# Single edits to a minibinder against Ruminococcus pyruvate kinase

The target is pyruvate kinase from Ruminococcus, possibly a single domain of it.

Target sequence: MMIIDRFEGNTAVIETENGIISLPRTELPAEVREGDILIRENGSYIINKEATVKRRRKMSRKLRELLDGNSSPHK

Starting minibinder: SERILFAVVKRYAETGEMIYLYDYIQESPEPAELAERVAAILRRLEPTASPLTRRRIRHWIRKLQALLRRLAAQ

A model of the two together, with the target as the first chain:
Amino acid sequence: MMIIDRFEGNTAVIETENGIISLPRTELPAEVREGDILIRENGSYIINKEATVKRRRKMSRKLRELLDGNSSPHK
Amino acid sequence: SERILFAVVKRYAETGEMIYLYDYIQESPEPAELAERVAAILRRLEPTASPLTRRRIRHWIRKLQALLRRLAAQ
Repeated sequence: MMIIDRFEGNTAVIETENGIISLPRTELPAEVREGDILIRENGSYIINKEATVKRRRKMSRKLRELLDGNSSPHK
Repeated sequence: SERILFAVVKRYAETGEMIYLYDYIQESPEPAELAERVAAILRRLEPTASPLTRRRIRHWIRKLQALLRRLAAQ
């Protein structure tokens, strides 16, 4: 799984299963954002929009559970 | 709960998942307070972090500082 961690100028820093790699933004779709999940398709990188939305929702729920109403007694 | 926040920040910096914590901060009831607390934790982690994690920490401190400047301008 390839996730855009951040941008450093014109370079995308990407988390992969095997570590961190860097790609020029010119090799990525123009609309890419931090947190987008990439797939390699036919020699190109494209955004996996379905996986991106699913992961953002999952992580949002996890963080709210860990950090928000951690004092709520009604579980 | 400060222990929980510290553990979350540490893990997310080490795993490259800070973007999701950054989203959480922006959506929280008091984003400036939480951003300051997270930035402080990141500064405490930086000296002993691996080179990769340290690079992430410096980037995310800069993003949190930019967020704080934006919030203060409102």

All structures and outcomes here are computed, so each judgment of binding describes a predicted interface that no experiment has tested.

## R56→Y

The starting design serves as the first baseline. In its fourth helix, binder R56 forms salt bridges with target D5 and E15 and lies near the like-charged target R6. The edit R56→Y is predicted to be damaging, and the baseline stands. Tyrosine rests against D5 but forms neither bridge, suggesting that these acidic residues favor a positive partner.

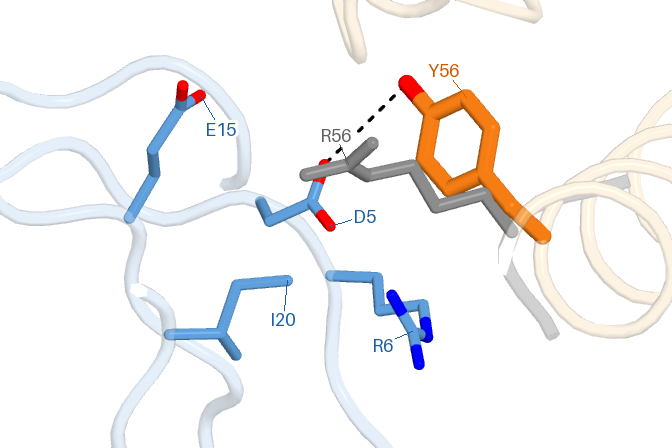
Binder R56→Y with target D5, R6, E15 and I20, showing the old side chain in gray, the new one in orange and target residues in blue. Throughout, dashed lines are the polar contacts of just the one model drawn; a bond that most other predictions lack is treated as absent in the text.

## S28→R

This candidate carries S28→R, in a binder loop where serine has no lasting contact with the target. Predicted affinity is higher, and the edit enters the baseline. Arginine forms a salt bridge with target D68, while binder W60 gains contact with target E34. The long, positive side chain probably helps by reaching a charge that serine cannot.

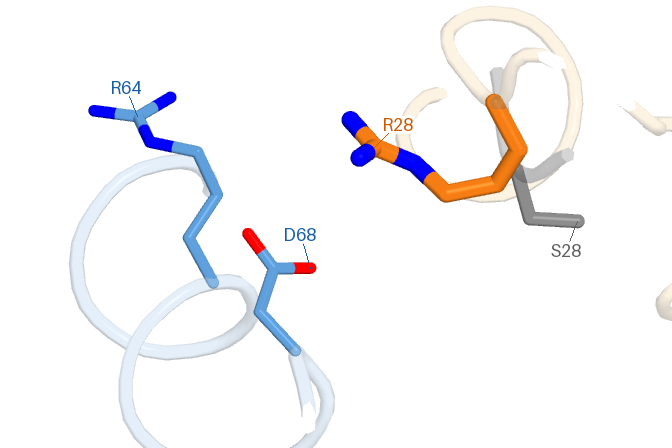
Binder S28→R with target R64 and D68.

## I19→P

Binder I19, in the second helix, lies against target loop residues E34 and G35. The edit I19→P is predicted to boost binding and is carried forward with R28.

Proline keeps both contacts. Its neighbor, binder Y20, now touches target G35 and hydrogen-bonds to its backbone, and binder E17 meets target M59. Proline often fits near the start of a helix, and its compact ring may let this one settle closer to the target.

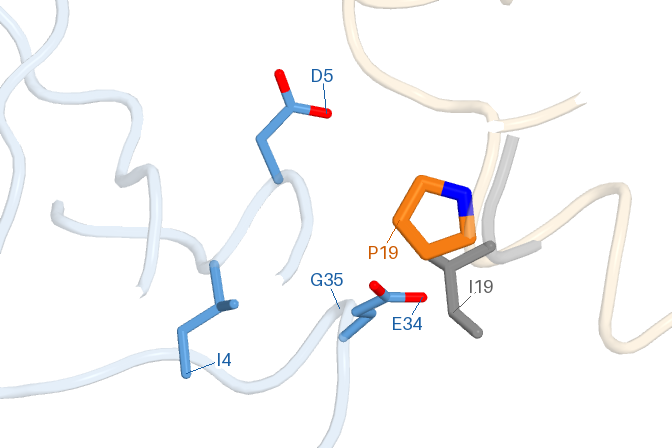
Binder I19→P with target I4, D5, E34 and G35.

## L21→V

The edit L21→V shortens a second-helix binder residue that only grazes target L63 and L67. It is expected to hurt severely and is dropped. No reliable bound arrangement emerges for this candidate. Such light contacts hardly explain the loss, though valine's branched shape and lower helix propensity could disturb the binder's own packing.

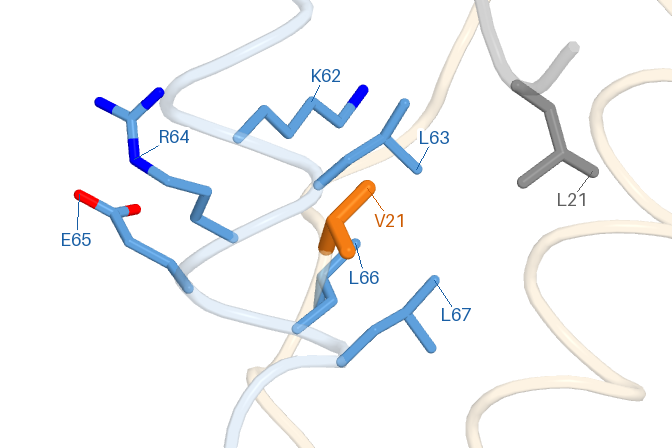
Binder L21→V, superimposed on the baseline pose, with target K62, L63, R64, E65, L66 and L67.

## R37→T

In the binder's third helix, R37→T replaces a residue with no persistent target partner. The edit is predicted to be tolerated but brings no clear gain, so R37 stays. Threonine likewise makes no stable contact, consistent with a position outside the interface.

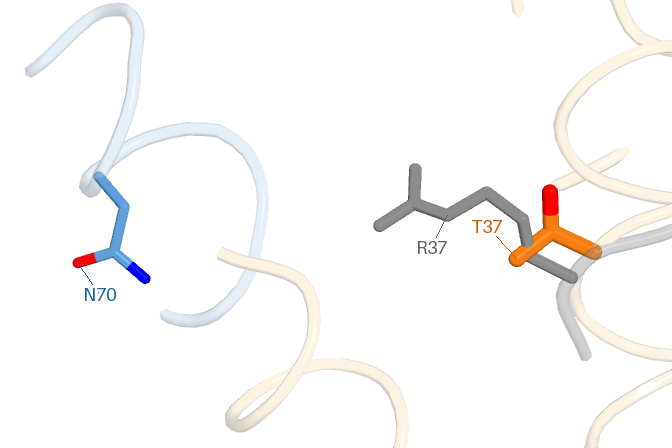
Binder R37→T with target N70.

## R55→H

Binder R55, in the fourth helix, forms a salt bridge with target E8 while sitting close to target R6. With R55→H, predicted affinity is about the same, and the baseline is kept. Histidine loses the bridge and only brushes R6. The lost attraction may be offset by reduced repulsion.

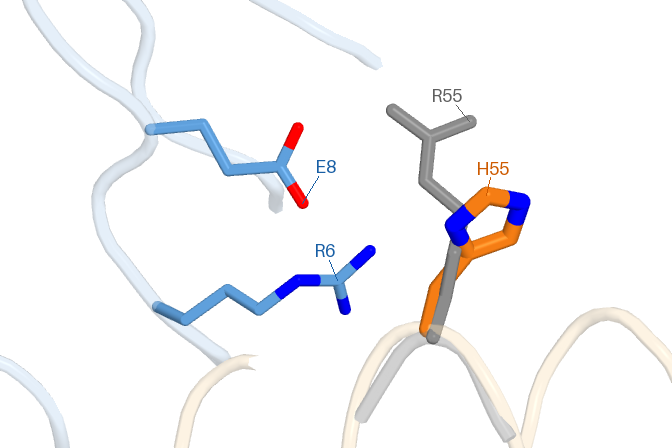
Binder R55→H with target R6 and E8.

## K63→R

The edit K63→R alters the fourth-helix binder residue that pairs with target E34. It is predicted to be neutral and is not adopted. Arginine makes the same salt bridge, so either positive side chain appears to serve.

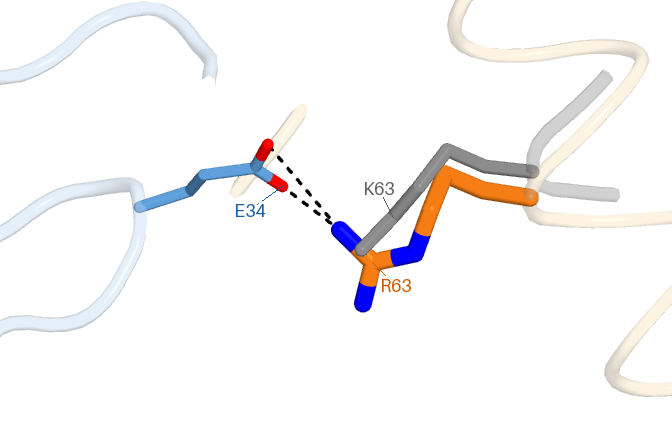
Binder K63→R with target E34.

## I4→T

Binder I4, in the first helix, makes glancing contact with target L66 and L67. The edit I4→T is expected neither to help nor to hurt, and isoleucine remains. Threonine touches the same leucines just as lightly, suggesting that little depends on a hydrophobic side chain here.

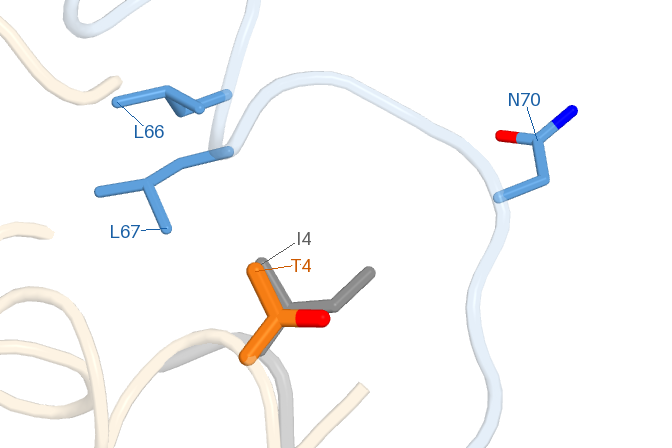
Binder I4→T with target L66, L67 and N70.

## R55→K

This candidate, R55→K, returns to the binder arginine that pairs with target E8 near target R6. Predicted binding hardly changes, leaving the baseline in place. Lysine keeps the charge but misses E8 and only skims R6. A salt bridge between binder D23 and target R33 also disappears, so neither pairing seems essential.

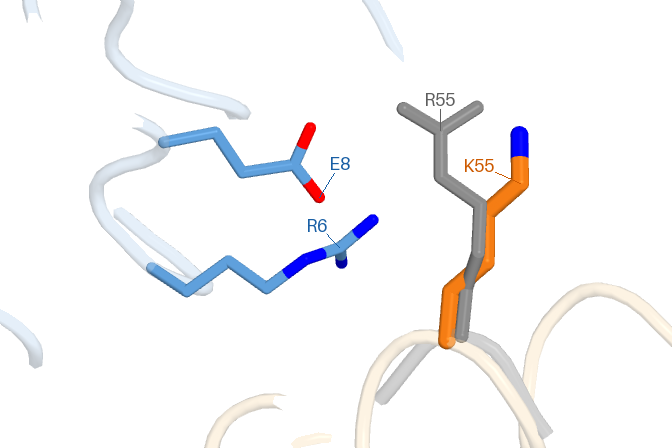
Binder R55→K with target R6 and E8.

## P19→F

Binder P19 sits against target E34 and G35, and P19→F puts an aromatic ring there. Predicted affinity is much lower, so proline is retained.

Phenylalanine still touches both residues. However, binder Y20 loses its packing and hydrogen bond with target G35, and binder E17 leaves target M59. These are the contacts that arrived with proline, which suggests that a bulkier residue holds the helix away from the target.

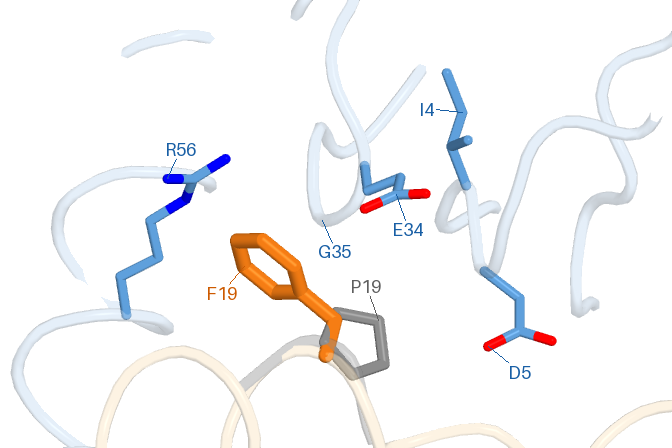
Binder P19→F with target I4, D5, E34, G35 and R56.

## Y20→Q

In the second helix, binder Y20 nestles among target G35, R55, R56 and M59, hydrogen-bonding to R55 and the G35 backbone. The edit Y20→Q is predicted to diminish binding sharply and is discarded. Glutamine keeps only the contact with M59, which binder E17 no longer touches. A flexible amide apparently cannot replace a ring that spans the target's loop and helix.

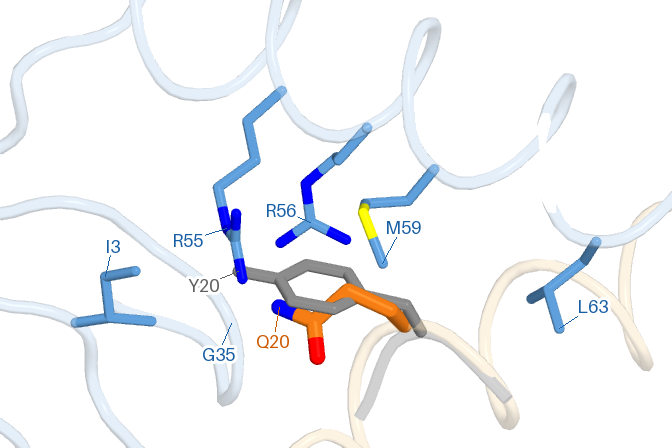
Binder Y20→Q with target I3, G35, R55, R56, M59 and L63.

## E30→R

The edit E30→R reverses the charge of a binder loop residue that does not consistently engage the target. Predicted affinity stays level, and the edit is left out. Arginine finds no regular partner either, so added positive charge alone seems to offer little.

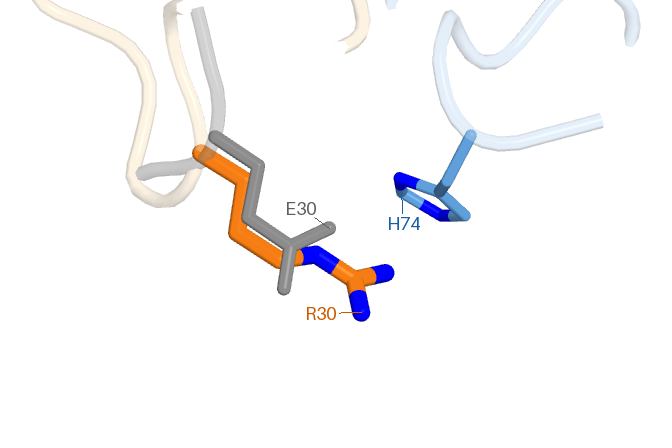
Binder E30→R with target H74.

## H59→F

Binder H59, in the fourth helix, leans on target R6 and hydrogen-bonds to target E34. The edit H59→F is predicted to be tolerated, without displacing the baseline. Phenylalanine lies against target R6, F7 and E34, and this broader packing may compensate for the missing hydrogen bond.

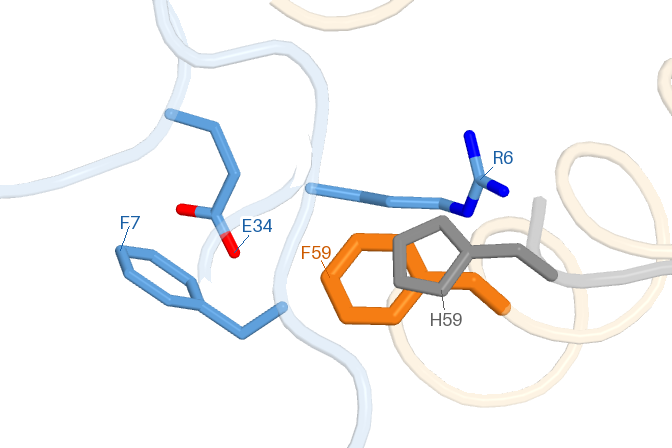
Binder H59→F with target R6, F7 and E34.

## Y20→T

With Y20→T, a small polar residue replaces the binder tyrosine that contacts target G35, R55, R56 and M59. The edit is predicted to be highly damaging, and Y20 stays. The candidate cannot be placed on the target with confidence, so its contacts are unknown. Threonine has a hydroxyl but is probably too short to reproduce tyrosine's hydrogen bonds or packing.

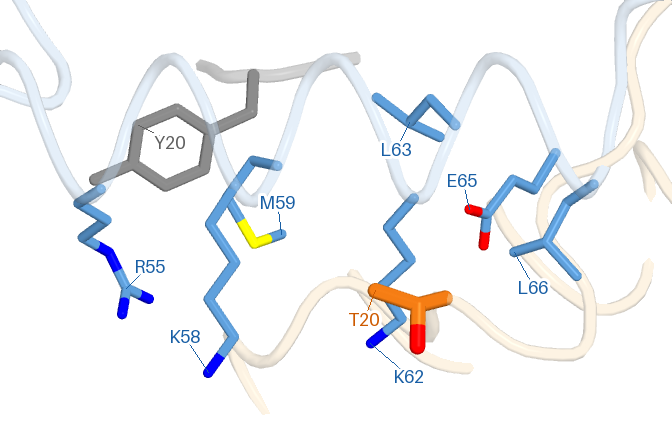
Binder Y20→T, superimposed on the baseline pose, with target R55, K58, M59, K62, L63, E65 and L66.

## Y20→V

The edit Y20→V places a small hydrophobic residue where the binder tyrosine links target G35 to target R55, R56 and M59. Predicted affinity is lower, and the candidate is set aside.

Valine touches target M59 and S60 and makes neither hydrogen bond. Binder E27 gains a salt bridge with target R64, which also comes near the like-charged binder R28. Meanwhile, binder Y12 loses target M59, and binder D23 loses its bridge to target R33. The interface seems to shift without making up for the absent ring.

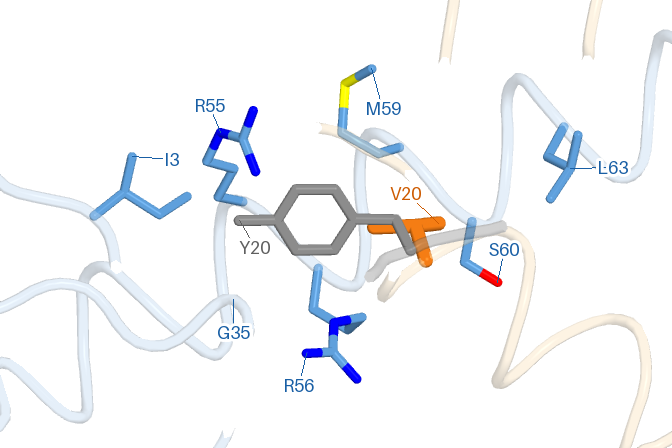
Binder Y20→V with target I3, G35, R55, R56, M59, S60 and L63.

## R56→Y alongside P19 and R28

In the current baseline, binder R56 lies against target D5 and forms a salt bridge with it, close to target R6. Here R56→Y is expected to hurt greatly, and arginine is kept. Tyrosine contacts D5 and R6 but offers no charge. The losses in both backgrounds point to a need for charge pairing with D5.

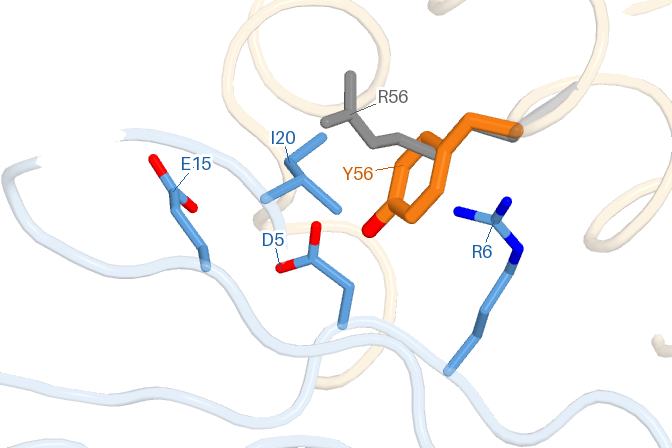
Binder R56→Y with target D5, R6, E15 and I20.

## E17→K

Binder E17, in the second helix, forms a salt bridge with target R55 and touches target M59. The charge reversal E17→K is predicted to be advantageous and joins the baseline. Lysine stays against M59, but the bridge is gone, as is the contact between binder Y12 and target M59. These contact changes do not explain the gain.

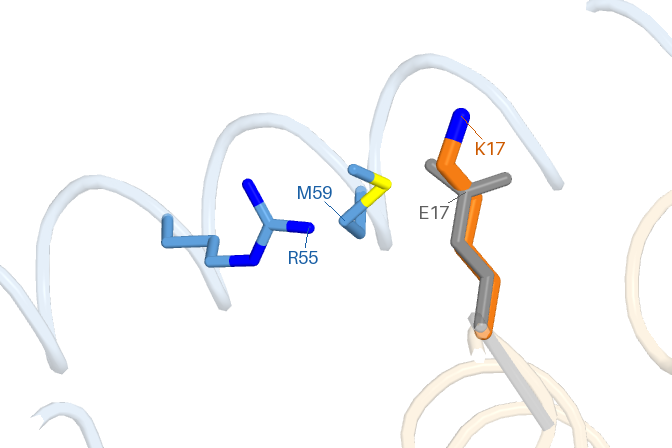
Binder E17→K with target R55 and M59.

## The design with E17→K, I19→P and S28→R

The best design overall carries these three edits. Its modelled interface is confident, and its predicted binding is far better than that of the starting design.

Final sequence: SERILFAVVKRYAETGKMPYLYDYIQERPEPAELAERVAAILRRLEPTASPLTRRRIRHWIRKLQALLRRLAAQ

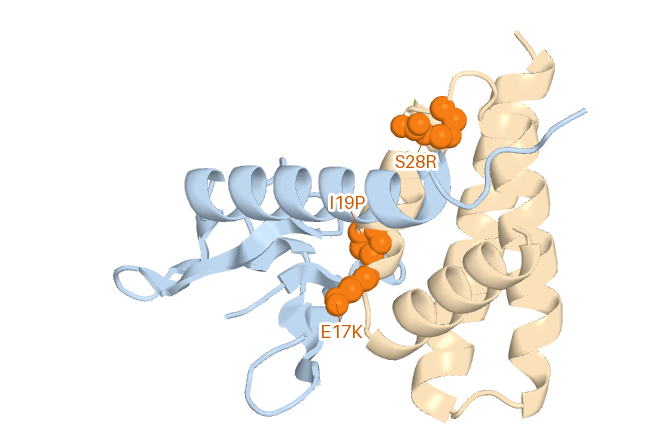
The whole final complex, with the target in pale blue, the binder in pale orange and side chains that differ from the start as orange spheres.

## What the predictions favor against this target

The predictions favor tyrosine at binder position 20, where its ring and hydroxyl connect the target's G35 loop with the helix bearing R55, R56 and M59. Beside it, they prefer compact proline at 19 and leucine over valine at 21. Binder L5, V8, Y12 and Y24 cover the hydrophobic patch of target L63, L66 and L67, although no edit tests them.

Positive side chains are favored at binder 56, facing target D5, and at binder 28, facing target D68. Lysine and arginine serve equally at binder 63, opposite target E34, and lysine is preferred to glutamate at binder 17 for unclear reasons. Binder positions 4, 30, 37, 55 and 59 accept the replacements tried with little predicted effect.

The edits predicted to be worth avoiding in the binder are a bulky aromatic at 19, smaller nonaromatic residues at 20, valine at 21 and the exchange of arginine for tyrosine at 56.